The target is dephospho-CoA kinase from Eubacteriales: MRIIGLTGGIACGKSTISLTLKSLGATIIDGDQLSRALTQPGGLALPAIRAEFGSEVFYADGTLDRRALGSLIFASDERRHALDDLMQPLLREMIEREILRAKEGGAKICVLDMPLLYEAGLDGLCNTVWCASLPRETQLARLMARDGFTREEAENRLRSQMDTAEKARRANVVIPTDGTIEETAALIPPLYAAELAKEGSHGKHTASQTK

The starting design is a 94-residue minibinder: MPSAAEVLSKLERRGRYLGYVVTPEVVIEVNRIVRLRARLSVDRALEESKALLAEYEAAEPENEEEEDDNDLLIFALHYIIFELEKEQRRERAQ

This is the structural model for those sequences.
Amino acid sequence: MRIIGLTGGIACGKSTISLTLKSLGATIIDGDQLSRALTQPGGLALPAIRAEFGSEVFYADGTLDRRALGSLIFASDERRHALDDLMQPLLREMIEREILRAKEGGAKICVLDMPLLYEAGLDGLCNTVWCASLPRETQLARLMARDGFTREEAENRLRSQMDTAEKARRANVVIPTDGTIEETAALIPPLYAAELAKEGSHGKHTASQTK
Amino acid sequence: MPSAAEVLSKLERRGRYLGYVVTPEVVIEVNRIVRLRARLSVDRALEESKALLAEYEAAEPENEEEEDDNDLLIFALHYIIFELEKEQRRERAQ
Repeated sequence: MRIIGLTGGIACGKSTISLTLKSLGATIIDGDQLSRALTQPGGLALPAIRAEFGSEVFYADGTLDRRALGSLIFASDERRHALDDLMQPLLREMIEREILRAKEGGAKICVLDMPLLYEAGLDGLCNTVWCASLPRETQLARLMARDGFTREEAENRLRSQMDTAEKARRANVVIPTDGTIEETAALIPPLYAAELAKEGSHGKHTASQTK
Repeated sequence: MPSAAEVLSKLERRGRYLGYVVTPEVVIEVNRIVRLRARLSVDRALEESKALLAEYEAAEPENEEEEDDNDLLIFALHYIIFELEKEQRRERAQ
């Protein structure tokens, strides 16, 4: 089974890429859904959160008071680091369980759909990383037109994150998403076929075709 | 006073583990909050931020999406107030 890490900036068309991969037969692991599951009722993170932050961040029925916890971590870098330190290994554990489930289920291609793939250090789980990418000028135009930013504010917004150019530089495959949904989706089948061919090539190697 | 970009970056990174997704509505509102306070004194910006926080804490959102947006705005204001209180302490130590 081969694992594609799929990342990209906000609204960069990553969902179009993910949906197209799913339609081609890939198993999709949605990192945002797994992150949410860690703190829902019965979630893996609840015992560790109670140990670190106390019962004050829980309701009487044992469910997490997300507002109370959020308020603590947004006011304190120290508390934010504590939450990050306990959440990151649990998220990795959930992802590894989902990868194993996909492998046992016979999946040939698995996709880690993770906007923060590099920031969370999850790229090491992947055979290859694909990045949805927009030209900087297109990103600025979208921030100004859609979100009401001035140019200076839009430039500051891009600067405050690992920019798309750095993510694209680190990625193995860069998928431009400045076209239509249909144009973006049309880029995926040949890239998928190339990955699927690599999955089949881990068997015996022959050099008989040297002419 | 933190920039809107700094506040939004914090929301996106810190809110994700708690299952929050930053919506365009939150982006627009954070930008407005920061713009309105950027020309105020630290004491005035802090007073107005605490008043707005109390308004969001008292709000009764109609659905889960509005509740999540309201929570993110509360977190944004906690961060803004924290940074403004640091700035106020520096000014008073001089």

The site is mostly helical. On one side the target presents Arg66 and Arg67, then Gly70, Ser71, Ile73 and Phe74, and further along Arg80, Leu83, Asp84 and Met87. The other side runs from target Asp147 to Gln161. Binder helix 1 reaches both sides, while helix 4 lies against the first and helix 2 against the second. All structures and outcomes here are computed, with each effect judged by a predicted interface score and nothing measured at the bench. Each trial makes one replacement in the best binder so far, called the parent.

Trial 1 is Phe75→Thr in helix 4, where the phenylalanine rests against target Arg67, Gly70, Ser71 and Phe74. The variant is inferior by the score and is dropped. Threonine reaches only Phe74, and binder Arg16 also loses its salt bridge to target Asp32. A short, polar side chain probably leaves too much of this helix surface uncovered.

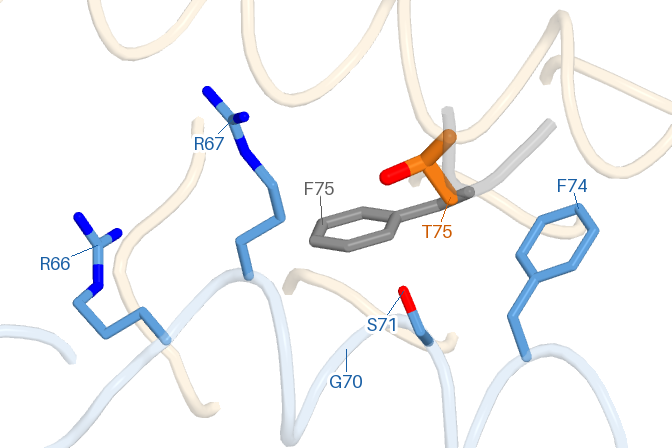
Phe75→Thr, with the old side chain in gray, the new one in orange, and target Arg67, Gly70, Ser71 and Phe74 in blue. Only one of the repeated predictions is pictured each time, with dashes for its possible hydrogen bonds; only those that persist from model to model count as bonds in the text.

Trial 2, Phe75→Ile, replaces the same ring on the same patch. Predicted affinity is about unchanged, so the parent stays. Isoleucine keeps the ring's partners, and binder Tyr79 meets target Phe74 as binder Arg14 leaves it. Set beside threonine, this suggests that the position needs hydrophobic bulk, which need not be aromatic.

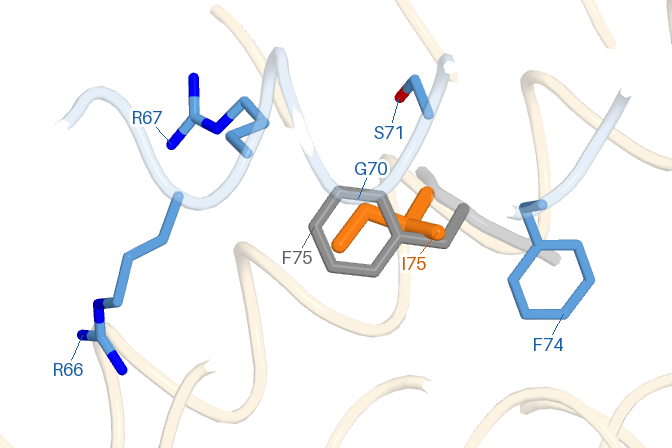
Phe75→Ile beside target Arg67, Gly70, Ser71 and Phe74.

Trial 3 makes Ile74→Trp at the neighboring binder position, which leans on target Arg67. The score puts it level with the parent, and isoleucine is retained. Tryptophan touches both Arg67 and target Ser71, but binder Phe75 gives up its own contact with that serine. The larger ring may simply take over surface that was already covered.

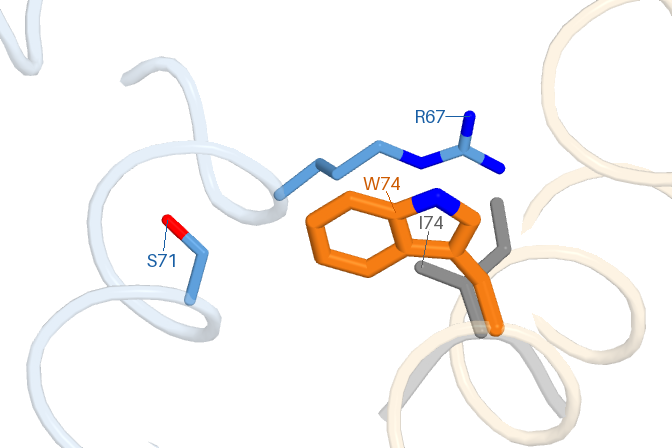
Ile74→Trp with target Arg67 and Ser71.

In trial 4, Phe82→Ala removes a helix 4 ring that only grazes target Ala75. This makes little difference to predicted affinity and is not carried forward. Alanine has no lasting contact with the target, so the ring seems to contribute little in this pose.

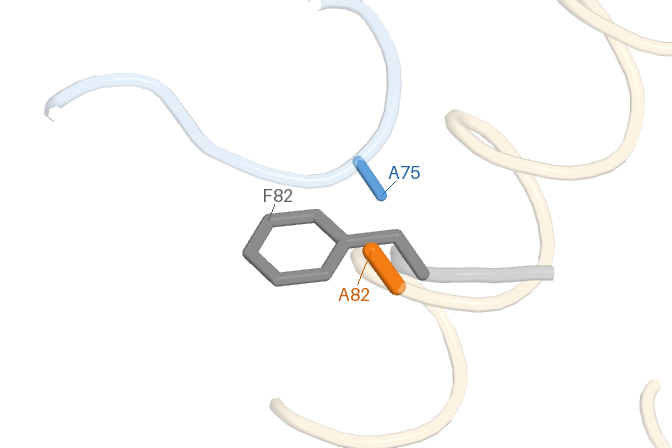
Phe82→Ala near target Ala75.

Trial 5 is Arg35→Lys in helix 2. The arginine forms a salt bridge with target Glu153 and a hydrogen bond to the backbone of target Gly148. The two designs are comparable by the score, and the parent stands. Lysine preserves the salt bridge without the hydrogen bond, which therefore looks dispensable.

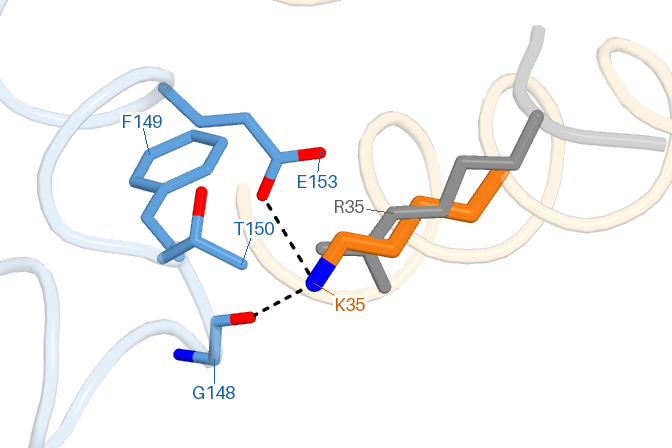
Arg35→Lys with target Gly148, Phe149, Thr150 and Glu153.

Trial 6 makes Tyr20→Asp in the loop after helix 1, where the tyrosine lies against target Arg66. Predicted affinity is far lower, and tyrosine stays. Aspartate forms a salt bridge with Arg66, but binder Asp68 loses its own bridge to that residue. Binder Arg16 also parts from target Asp32, and binder Leu18 from target Leu69. The ring likely helps hold the arginine and the loop in place, a job that a competing negative charge does not do.

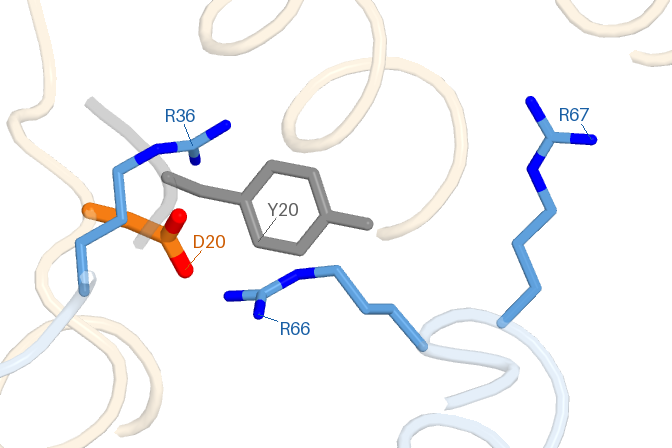
Tyr20→Asp among target Arg36, Arg66 and Arg67.

Trial 7 is Arg13→Gln in helix 1, at an arginine that just brushes target Glu119. The variant is far superior by the score and becomes the parent. Glutamine makes no steady contact here, but the binder shifts on the target. Binder Ala4, Ala5 and Ser9 gain packing against target Asn156, Arg159 and Ser160, respectively. Binder Ala5 and Leu8 leave target Arg157, and binder Glu12 loses its hydrogen bond to target Gln161. The contacts of position 13 do not explain the gain; removing a long, charged side chain may let the helix settle better.

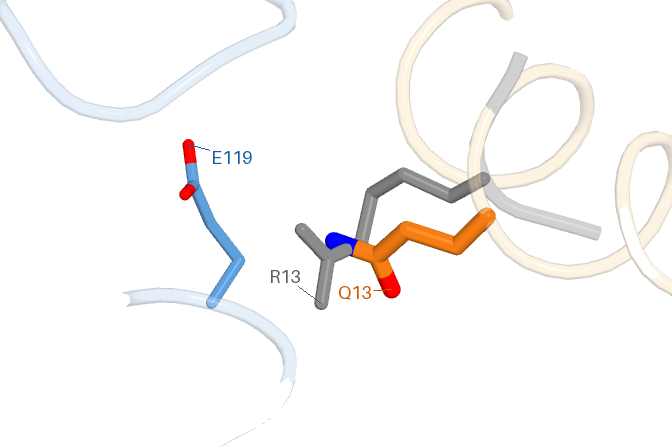
Arg13→Gln near target Glu119.

Trial 8, Glu12→Asp, shortens the helix 1 acid that pairs with target Arg157. Against the new parent, predicted affinity hardly moves, and glutamate is kept. Aspartate holds the salt bridge and adds a hydrogen bond to target Gln161. Either length appears able to bring a negative charge to the arginine.

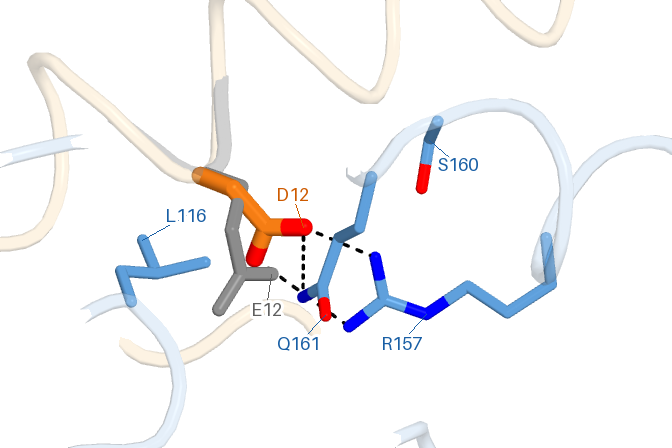
Glu12→Asp with target Leu116, Arg157, Ser160 and Gln161.

Trial 9 is Arg14→Tyr, also in helix 1. In the parent, this arginine lies against target Ile73, Phe74 and Arg80 and forms a salt bridge with target Asp84. Predicted affinity is higher, and the variant is the new parent. Tyrosine keeps those packing partners, and it both touches and hydrogen-bonds to Asp84. Binder Tyr17 also gains contact with target Leu83 and Asp84, including a hydrogen bond to the latter. A neutral ring plausibly suits this partly hydrophobic patch better than a positive charge next to Arg80.

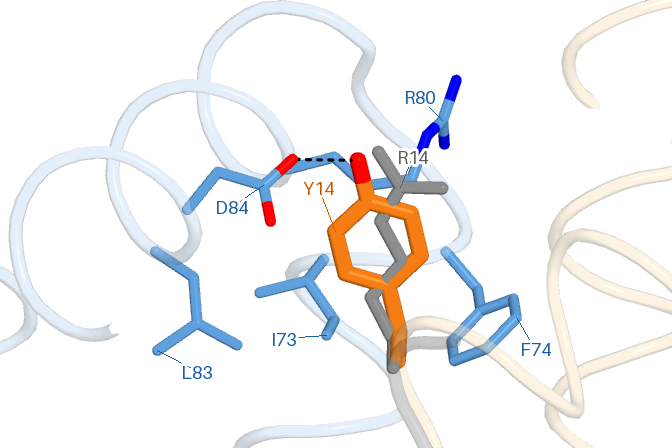
Arg14→Tyr among target Ile73, Phe74, Arg80, Leu83 and Asp84.

In trial 10, Asp68→Ser replaces the helix 4 acid that bridges to target Arg66. By the score the result is a near tie, leaving the parent in place. Serine has no stable target contact, while binder Asp71 gains packing against target Arg67. Either the bridge is worth little or the nearby adjustment makes up for it.

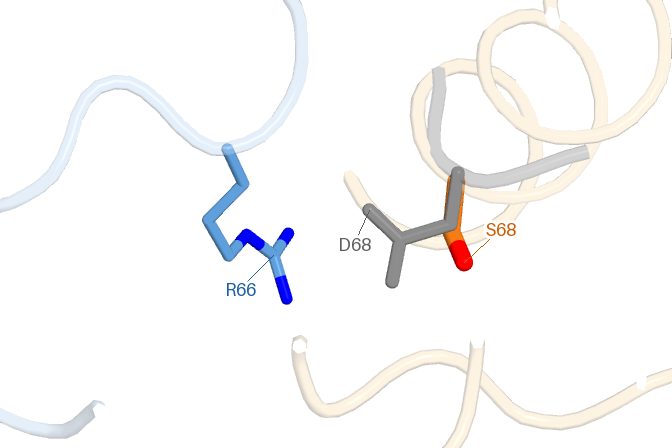
Asp68→Ser beside target Arg66.

Trial 11 makes Tyr17→Trp in helix 1. The tyrosine sits on target Leu83, Asp84 and Met87, with hydrogen bonds to Asp84 and, through its backbone, to target Thr39. Predicted affinity is much the same, and the replacement is not adopted. Tryptophan keeps both bonds and extends to target Ser35, Leu38, Gln88 and Leu91. There seems to be room for a larger ring, though the contacts do not explain why filling it brings no gain.

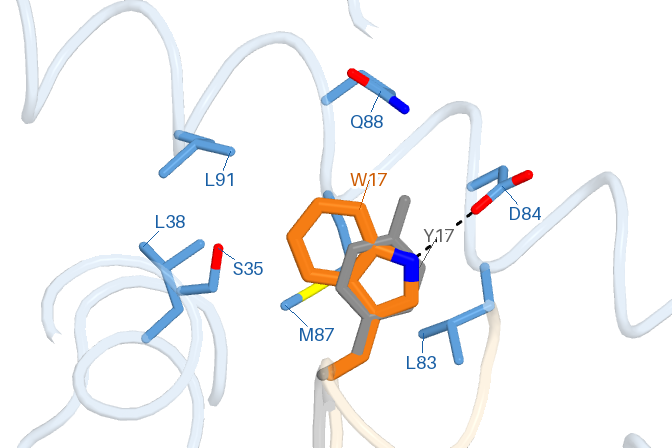
Tyr17→Trp with target Ser35, Leu38, Leu83, Asp84, Met87, Gln88 and Leu91.

Trial 12 is Leu18→Met at the end of helix 1, where leucine touches target Leu69 and its backbone hydrogen-bonds to target Arg66. The variant is neither superior nor inferior by the score, so leucine remains. Methionine retains these contacts and adds packing on target Arg66 and Gly70, while binder Lys10 loses target Phe74. Both hydrophobic side chains apparently fit.

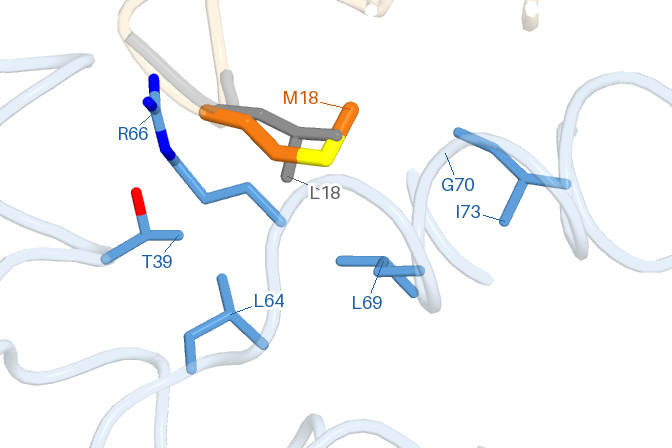
Leu18→Met near target Arg66, Leu69, Gly70 and Ile73.

Trial 13, Tyr14→Phe, takes the hydroxyl off the ring that contacts target Ile73, Phe74 and Arg80 and hydrogen-bonds to target Asp84. Predicted affinity holds about steady, and the parent keeps tyrosine. Phenylalanine packs against the same residues without the hydrogen bond. The advantage over arginine thus probably comes from the neutral ring, with little owed to the hydroxyl.

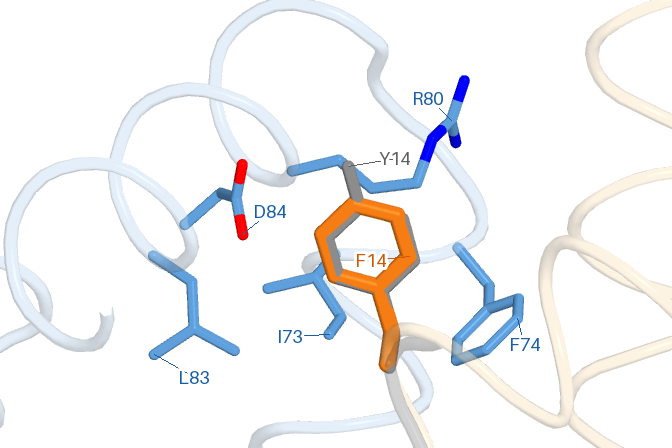
Tyr14→Phe among target Ile73, Phe74, Arg80, Leu83 and Asp84.

Trial 14 is Ala93→Arg at the far end of helix 4, where alanine has no regular partner on the target. The score scarcely changes, and alanine stays. Arginine finds no partner either, as expected for a position outside the interface.

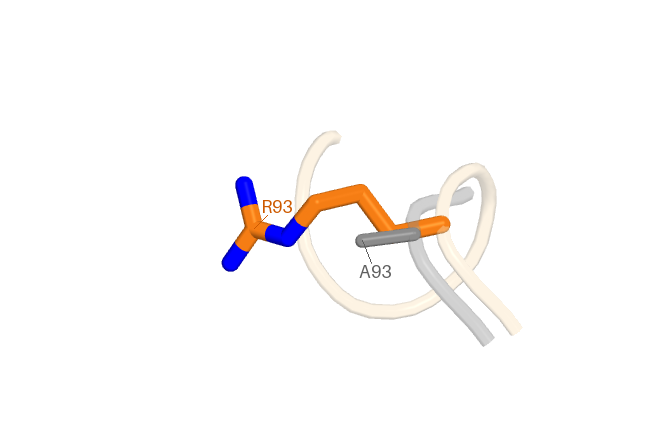
Ala93→Arg, with no target residue close enough to draw.

Trial 15 repeats Glu12→Asp, now in the parent carrying Tyr14, where the glutamate touches target Leu116 as well as pairing with target Arg157. Predicted affinity is again similar, and glutamate is retained. Aspartate keeps the bridge and trades Leu116 for a hydrogen bond to target Gln161, while binder Val22 meets Arg157. These small exchanges may cancel.

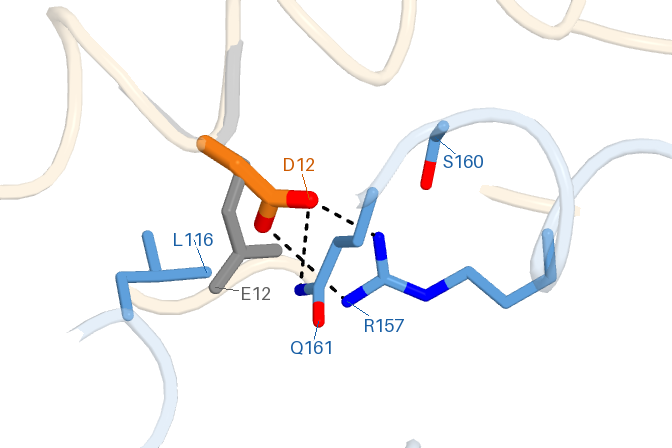
Glu12→Asp beside target Leu116, Arg157, Ser160 and Gln161.

Trial 16 makes Phe82→Lys in helix 4. In the current parent, the ring lies along target Ala75, Ser76 and Asp77. The score does not separate the two designs, so the parent stands. Lysine covers the same residues and forms a salt bridge with Asp77, but it also comes close to target Arg80. Repulsion from that arginine may offset the new attraction.

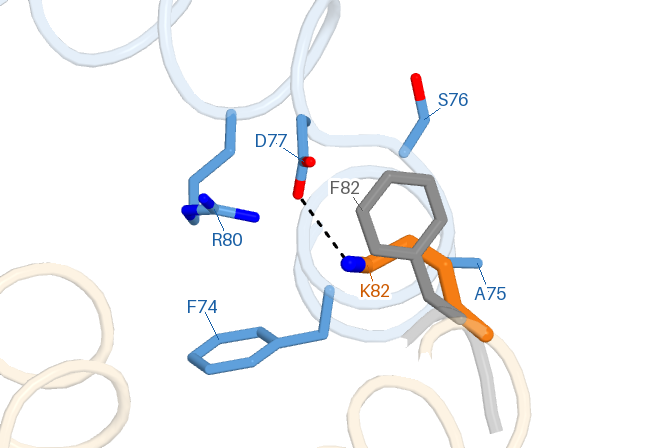
Phe82→Lys with target Ala75, Ser76, Asp77 and Arg80.

Trial 17, Phe82→Ser, puts a small polar residue in place of the same ring along target Ala75 to Asp77. Predicted affinity is essentially unchanged, and phenylalanine is kept. Serine touches only Ala75 and hydrogen-bonds to its backbone. With alanine and lysine also tolerated, this position seems to have little preference for size or charge.

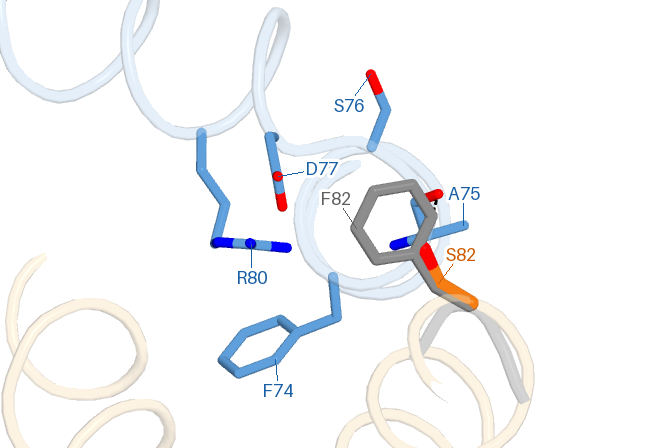
Phe82→Ser with target Ala75, Ser76, Asp77 and Arg80.

The best design overall is Arg13→Gln + Arg14→Tyr, which has a confidently predicted interface and is far superior to the start by the score: MPSAAEVLSKLEQYGRYLGYVVTPEVVIEVNRIVRLRARLSVDRALEESKALLAEYEAAEPENEEEEDDNDLLIFALHYIIFELEKEQRRERAQ

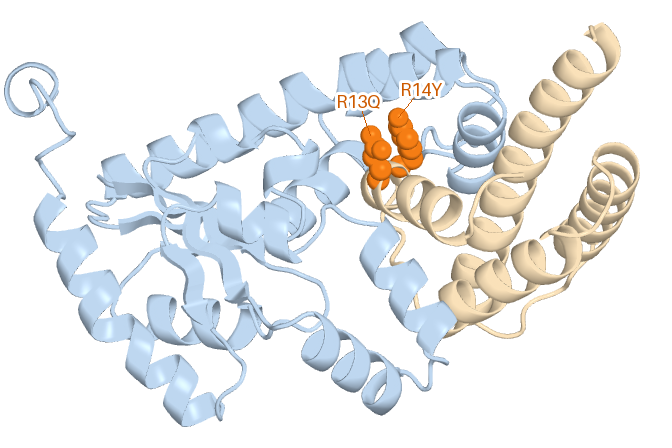
The final complex, with the target in pale blue, the binder in pale orange and the side chains of Arg13→Gln + Arg14→Tyr as orange spheres.

The predictions favor a binder that covers the target from Arg66 to Met87 with large, uncharged side chains. Binder position 14 does best with an aromatic ring, tyrosine or phenylalanine, against target Ile73, Phe74, Arg80 and Asp84. Position 20 favors tyrosine over aspartate on target Arg66, and position 75 needs a hydrophobic residue such as phenylalanine or isoleucine across target Gly70 and Ser71. At position 13, glutamine is strongly preferred to arginine. It hydrogen-bonds to target Asp84 in the final model, although its advantage appears before that bond does.

Elsewhere on the binder, the predictions accept tyrosine or tryptophan at 17, leucine or methionine at 18, and either acid at 12 facing target Arg157. The replacements tried at 35, 68, 74, 82 and 93 make little difference. The choices to avoid are arginine at 13 or 14, a small polar residue at 75, and giving up the ring at 20 for an acid, even one that forms a salt bridge in the model.